Nanobody mutations at the surface of an anti-sigma factor antagonist

The target is an anti-sigma factor antagonist from Chloroflexota, possibly a single domain of it: MMIETIHLKRCDLLTVKGRFDSNTSPDLEKALRASMDAGVYRIVLDMEGVEFFGSAAIRVLIATYKECRRWNRGDVLLARVPERIQRVFDIAGIAPLVKMYDDPVVAVGSF

The starting binder is a 121-residue nanobody: QVQLVESGGGLVQAGGSLRLSCAASGFTYERLKMHWYRQAPGKEREWVAAILFFIGGTHYADSVKGRFTISRDNAKNTVYLQMNSLKPEDTAVYYCNVEGFDDSSDVYPYWGQGTQVTVSS

Co-folded model of the target and the binder:
Amino acid sequence: MMIETIHLKRCDLLTVKGRFDSNTSPDLEKALRASMDAGVYRIVLDMEGVEFFGSAAIRVLIATYKECRRWNRGDVLLARVPERIQRVFDIAGIAPLVKMYDDPVVAVGSF
Amino acid sequence: QVQLVESGGGLVQAGGSLRLSCAASGFTYERLKMHWYRQAPGKEREWVAAILFFIGGTHYADSVKGRFTISRDNAKNTVYLQMNSLKPEDTAVYYCNVEGFDDSSDVYPYWGQGTQVTVSS
């Protein structure tokens, strides 16, 4: 499992790889919290390398999404969501809430 | 092995109430969404209600809105359908359907065997 944060002019870009279960999702939460604690509420999550995104990780995503959207100060955008994980997000009802992009450059550019 | 068992069906007079249960066991994966469907003899299976496990929210077919309520008890791994103001056209076999995903992120449906609801006029 790997998380890399790149601090861009208008947002943070987080590249995440590997498996996000109940044991590894706290690291995802810490990385996202670090961005928000630094005052960055515009976040792009590049998910191309994600092999598994379990219930704990989904709860972290939803919580971060809600926090970033408070007072219209930002958003959480997803890029390159693997097809199997996209189907999970569709059935869970997440897809209407969190914007998804094929290209992380486009997601960054949308801020 | 995953099993879904519906219960609570039976014979009831029009205007009456029933509560259906869908008890789940053997899950080694996460649940995303649960539906109730029903099928009357000689008709296609029709969707009745749904509950979303992560973001919350309940949804109902127009024919049951205001009369049926879907709910869940996480401690018992059970989803309920409270059916009030029952009509003869509610007569059907009621099925629960759970959509979940495993540790390979594969999504697959599970179906119960159904419980008969009969509403007499």

The site combines helical surface on the target (Ser55, Ile58, Arg59, Ile62, Arg84, Val88, Ile91, Ala92, Leu97) with loop residues such as Arg19, Phe52 and Gly93. At the start, the binder's CDR1 touches Ile91, its CDR2 covers the patch around Ile58 and Gly93, and its CDR3 lies along Arg84, Val88 and Ile91. Numbering is sequential along each chain and follows no antibody scheme. All structures and binding effects here are computed, and only experiment could confirm them.

Variant 1. Phe54Asn/Ile55Phe/Glu99Ser gives a large predicted loss. In the starting binder, Phe54 lies against the target helix from Ser55 to Ile62, Ile55 against Gly93 and Leu97, and Glu99 against Ile91. The variant cannot be placed reliably; a small polar asparagine probably suits that largely hydrophobic patch poorly.

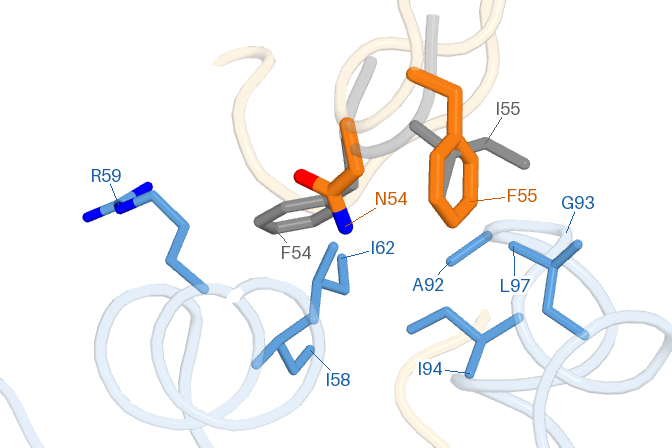
Phe54Asn/Ile55Phe laid onto the earlier pose near target Ile58, Ile62 and Gly93, with old side chains gray, new ones orange and target residues blue. Here and below, any dashes link polar atoms that lie close in one sampled model; the discussion ignores those that don't recur across predictions.

Variant 2. With Leu32Val/Ile55Val/Phe101Tyr, the modelled interface deteriorates sharply. Binder Leu32 only grazes the target's Ile91, but the other mutations shorten the side chain at Gly93 and add a hydroxyl to the ring on Val88. No dependable pose remains to show which matters.

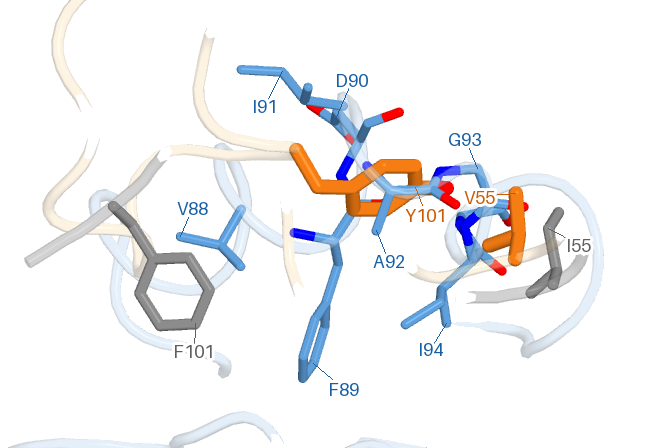
Phe101Tyr/Ile55Val overlaid on the earlier pose beside target Val88, Ile91 and Gly93.

Variant 3. Ile55Leu/Phe101His/Asp103Tyr is much less likely to bind, by the model, and its placement is uncertain. Histidine offers the target's Val88 a more polar ring, while tyrosine removes an acid at the fringe of Arg19 and Phe52. Either could be costly, as could the reshaped side chain at Gly93.

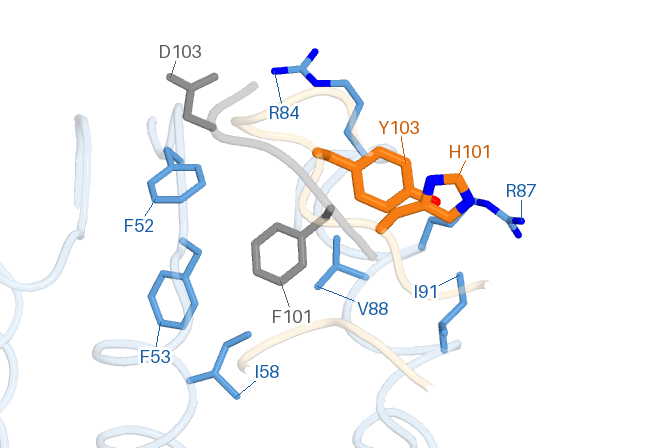
Phe101His/Asp103Tyr overlaid on the earlier pose near target Phe52, Arg84 and Val88.

Variant 4. Ile55Val/Glu99Pro/Asp103Tyr comes out far behind in the prediction, again without a settled pose. Besides repeating two earlier mutations, it puts proline where the binder meets the target's Ile91, which may distort the base of CDR3.

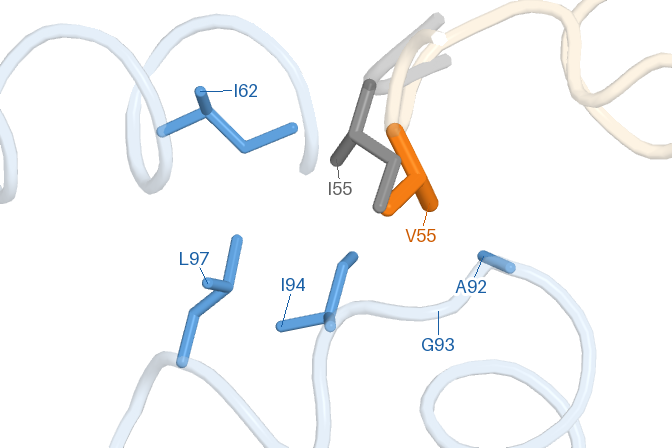
Ile55Val overlaid on the earlier pose near target Ile62, Gly93 and Leu97.

Variant 5. Asp103Glu alone improves the modelled interface and is carried forward. The aspartate hardly reaches the target, whereas the glutamate residue makes a backbone hydrogen bond to Arg19, and binder Leu32 gains contact with Ala92. A longer acid plausibly suits the nearby arginine and lets the loop settle closer.

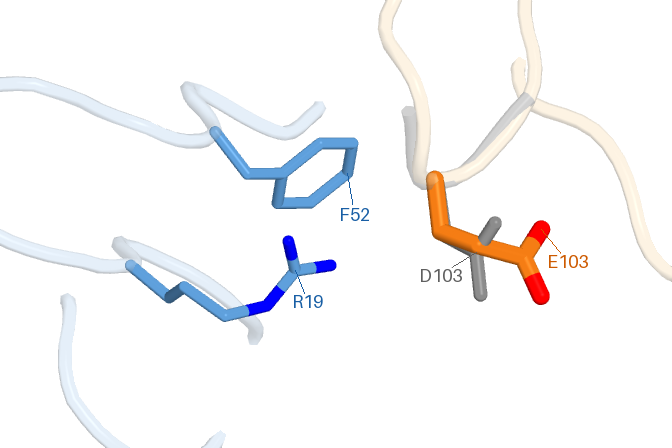
Asp103Glu beside target Arg19 and Phe52.

Variant 6. Leu32Phe/Glu99Thr brings a large predicted loss. In the best design so far, Leu32 fits against the target's Val88, Ile91 and Ala92, and Glu99 also touches Ile91. A rigid ring may crowd this spot, or threonine may be too short, but the pose is too uncertain to tell.

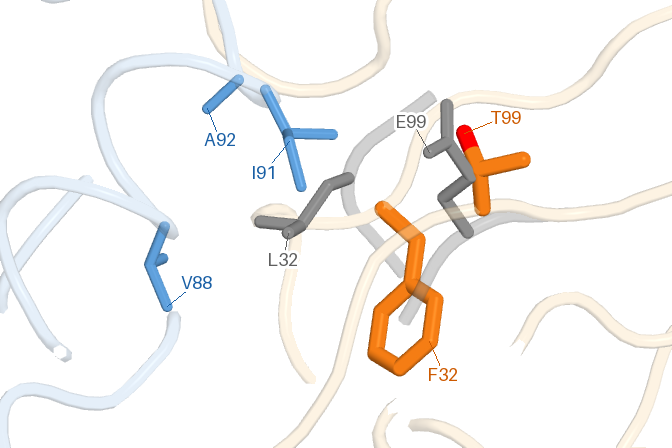
Leu32Phe/Glu99Thr overlaid on the earlier pose against target Val88, Ile91 and Ala92.

Variant 7. Tyr29His/Phe54Ile comes out far ahead in the prediction and becomes the best design so far. Binder residue 29 has no steady contact before or after. Ile54 keeps the target's Ser55 and Ile58 but gives up the phenylalanine's reach to Arg59 and Ile62. A compact hydrophobe may sit more easily on this helix, though the contacts do not explain the gain and neither mutation is tested alone.

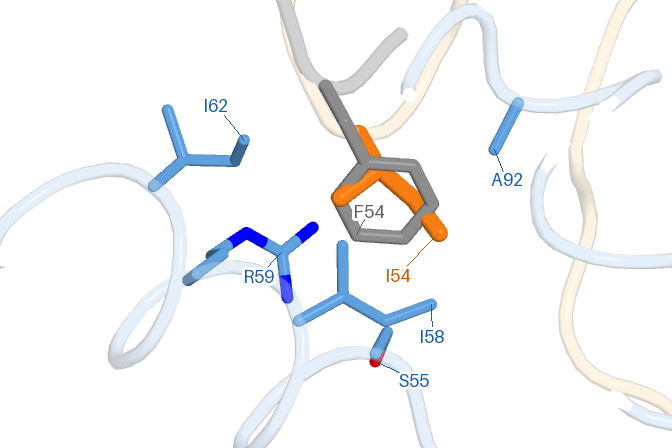
Phe54Ile against target Ser55, Ile58, Arg59 and Ile62.

Variant 8. Glu30Asp/Gly100Ala/Ser105Asp is a predicted gain, and all three mutations are kept. Binder Asp30 preserves the hydrogen bonds to the target's Ser55, and Ala100, like the glycine, makes no lasting contact. Where Ser105 simply rested on Arg84, Asp105 forms a salt bridge with Arg19, lies against the target's Phe52 and makes a backbone hydrogen bond to Arg84. Binder Glu103 lets go of Arg19, so one acid apparently takes over from another. Elsewhere, binder Ile54 picks up Arg59 and Leu32 loses Val88.

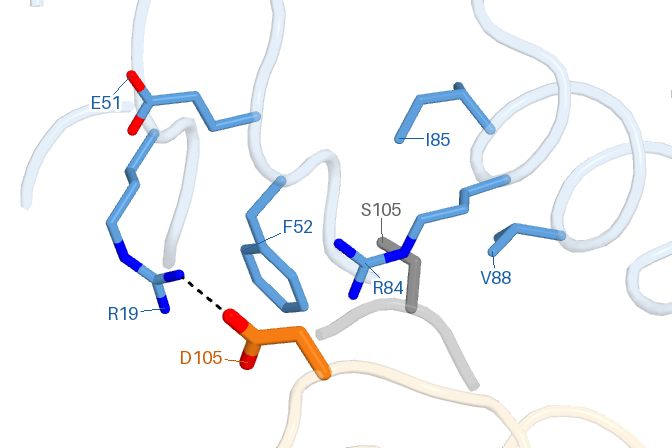
Ser105Asp among target Arg19, Phe52 and Arg84.

Variant 9. Under Leu32Tyr/Lys33Tyr, the modelled interface deteriorates badly and no reliable pose is found. Both original CDR1 side chains lean on the target's Ile91, and two bulky rings probably cannot fit where these flexible chains do.

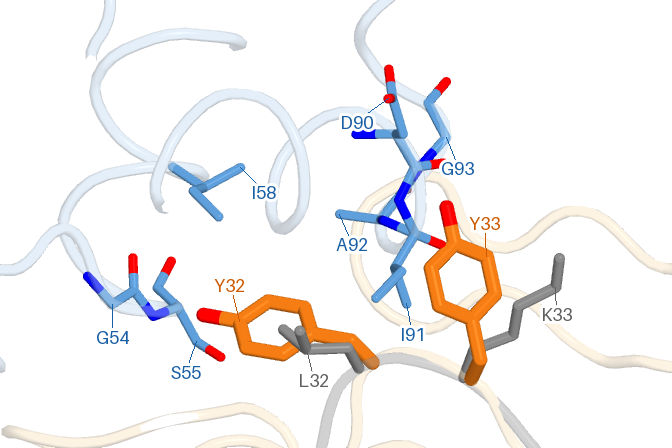
Leu32Tyr/Lys33Tyr overlaid on the earlier pose near target Ser55, Ile91 and Ala92.

Variant 10. Ile55Gly on its own makes the binder far less likely to bind, by the model. The isoleucine covers the target's Gly93, and without it the complex has no convincing arrangement. Having no side chain, Gly93 probably leaves a surface that the binder must fill; glycine may also loosen CDR2.

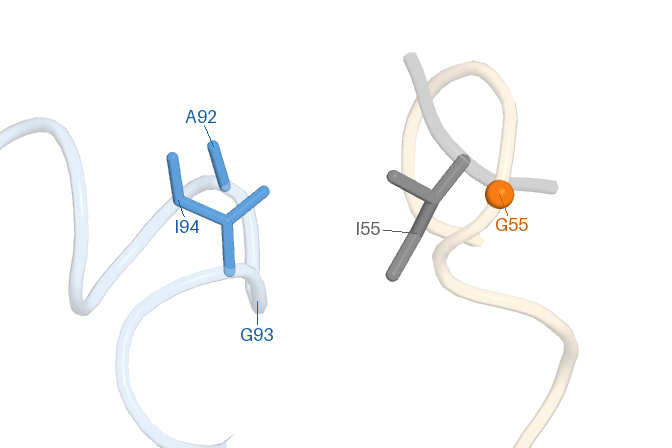
Ile55Gly overlaid on the earlier pose beside target Ala92, Gly93 and Ile94.

Variant 11. Glu99Leu leaves the prediction essentially unchanged and is not adopted. Leucine touches the target's Ile91 as glutamate does, suggesting that this contact needs a carbon chain more than a charge.

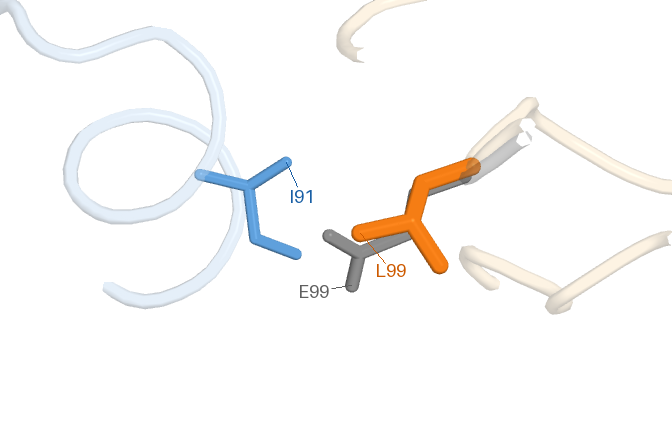
Glu99Leu against target Ile91.

Variant 12. Phe53Leu/Ile55Leu/Glu99Tyr comes out about level in the prediction, so the best design so far stands. Binder residue 53 still just brushes the target's Arg59, and Tyr99 keeps Ile91. Leu55 extends from Gly93 to Ile62 and Ile94, and binder Val107 gains a backbone hydrogen bond to Arg87, with no net benefit. Leucine is thus tolerated at 55 here, hinting that the trouble in variant 3 lay elsewhere.

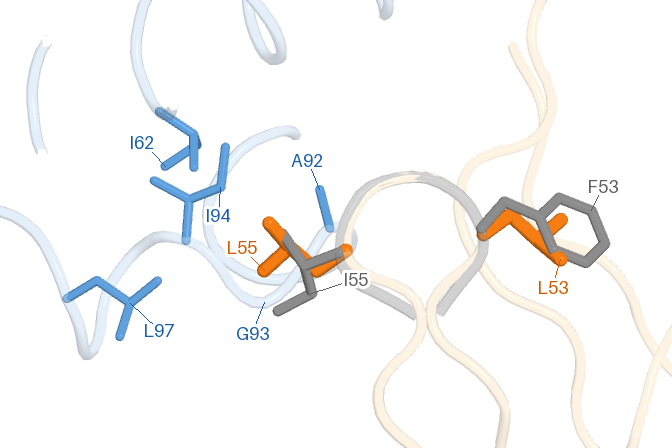
Ile55Leu/Phe53Leu near target Ile62, Gly93 and Ile94.

Variant 13. Asp30Lys/Phe101Val/Asp105Leu produces a large predicted loss. Binder Lys30 still touches the target's Ser55 but loses the hydrogen bonds. Val101 holds Val88 without the ring's reach to the target's Phe52 and Gly54. Leu105 lies against Phe52, Arg84 and Ile85, giving up the Arg19 salt bridge and the backbone hydrogen bond. That nonpolar packing, and binder Leu32's return to Val88, apparently cannot make up the difference.

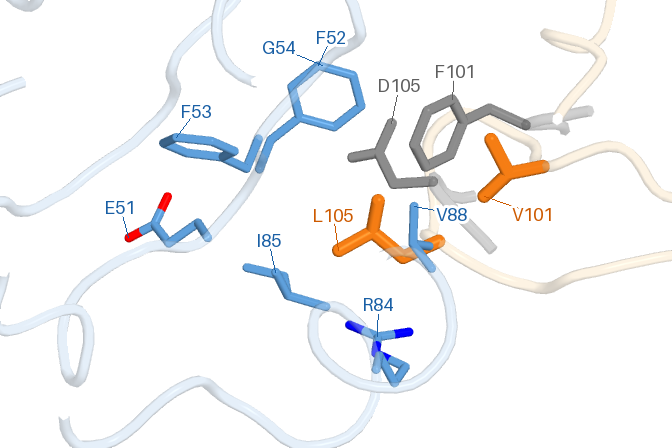
Asp105Leu/Phe101Val near target Phe52, Gly54, Arg84 and Val88.

Variant 14. Leu52Phe/Ile54Ser/Asp105Glu falls far behind in the prediction, with no trustworthy pose. It enlarges the binder residue on the target's Ala92, strips the hydrophobe from Ser55, Ile58 and Arg59, and lengthens the acid paired with Arg19. As in variant 1, a small polar residue at binder position 54 is a suspect, though not an isolated one.

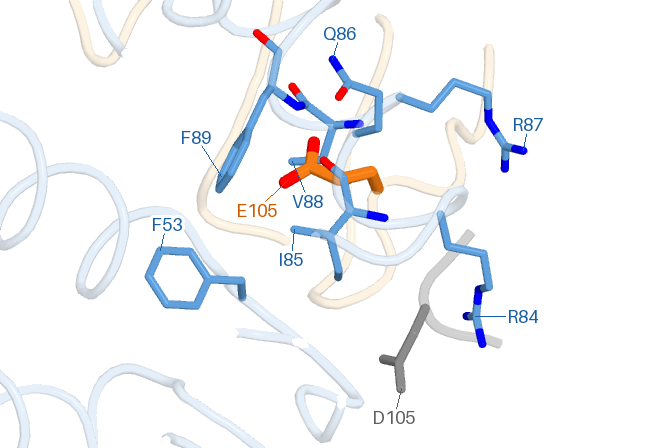
Asp105Glu overlaid on the earlier pose near target Arg84, Ile85 and Val88.

Variant 15. With Arg31Pro/Gly57Val/Glu99Tyr, the modelled interface improves, and all three are carried forward. Binder Arg31 only skims the target's Ser55, neither Pro31 nor Val57 makes steady contact, and Tyr99 takes over the packing on Ile91. CDR1 shifts, however: His29 now meets the target's Phe52, and Asp30 trades its earlier Ser55 contacts for a hydrogen bond from its own backbone. Proline may help shape that loop, but the credit cannot be divided.

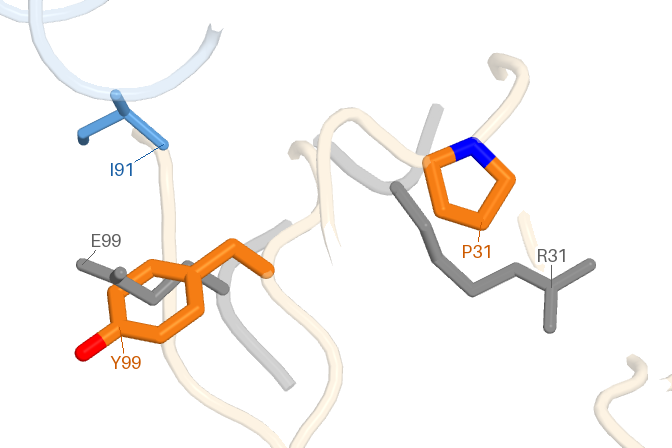
Glu99Tyr/Arg31Pro, with target Ile91.

Variant 16. Leu52Ile/Ile55Thr/Tyr99Leu is far less likely to bind, by the model. Binder Ile52 sits more firmly on the target's Ala92 and Leu99 retains Ile91, but Thr55 leaves Gly93 and scarcely reaches Leu97, while binder Ile54 slips off Ser55. Given variant 10, the smaller, more polar residue at binder position 55 is the likeliest cause.

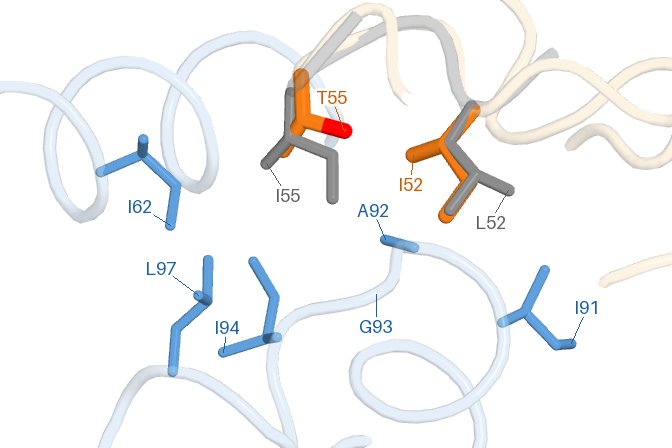
Ile55Thr/Leu52Ile near target Ala92, Gly93 and Leu97.

Variant 17. Asp30Asn/Lys33Asp/Tyr99Phe ends in a large predicted loss. In the best design so far, binder Asp30 bonds to the target's Ser55 and forms a salt bridge with Arg59; neutral Asn30 loses both. Asp33 hardly reaches Ile91, which the long lysine covers, whereas Phe99 maintains its contact there. The two CDR1 mutations therefore look the more likely explanation.

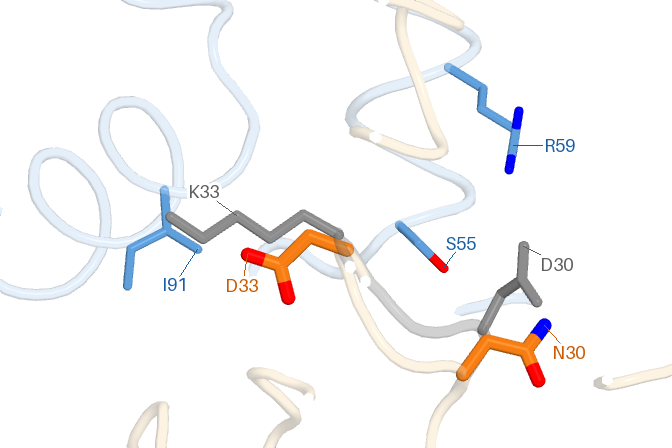
Asp30Asn/Lys33Asp near target Ser55, Arg59 and Ile91.

The best design overall is variant 15, which combines the mutations of variants 5, 7, 8 and 15 and is predicted to be far ahead of the start, with a confidently modelled interface: QVQLVESGGGLVQAGGSLRLSCAASGFTHDPLKMHWYRQAPGKEREWVAAILFIIGVTHYADSVKGRFTISRDNAKNTVYLQMNSLKPEDTAVYYCNVYAFDESDDVYPYWGQGTQVTVSS

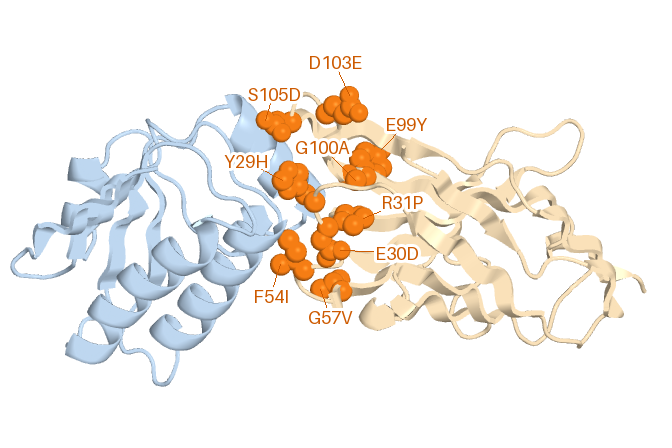
The final complex, with the target pale blue, the binder pale orange and side chains that differ from the start as orange spheres.

For this target, the predictions favor a hydrophobic centre flanked by acids. The target's Ile91 is surrounded by binder Leu32, Lys33, Tyr99 and Val107, and position 99 accepts glutamate, leucine or tyrosine. Binder Phe101 spans the target's Phe52, Gly54 and Val88, with His29 also on Phe52. In CDR2, the model prefers a compact hydrophobe at 54 against the Ile58 helix, and isoleucine or perhaps leucine at 55 over Gly93. At the edges, binder Asp30 pairs with the target's Arg59 and Asp105 with Arg19; framework Arg72 remains near Arg59, a possible repulsion left untested.

The clearest thing to avoid is removing the side chain at binder position 55. On weaker evidence, since these mutations come in groups, the predictions also disfavor small polar residues at 54 or 55, aromatic rings at 32 or 33, a short acid at 33, replacing Phe101, and losing the negative charge at 30 or 105.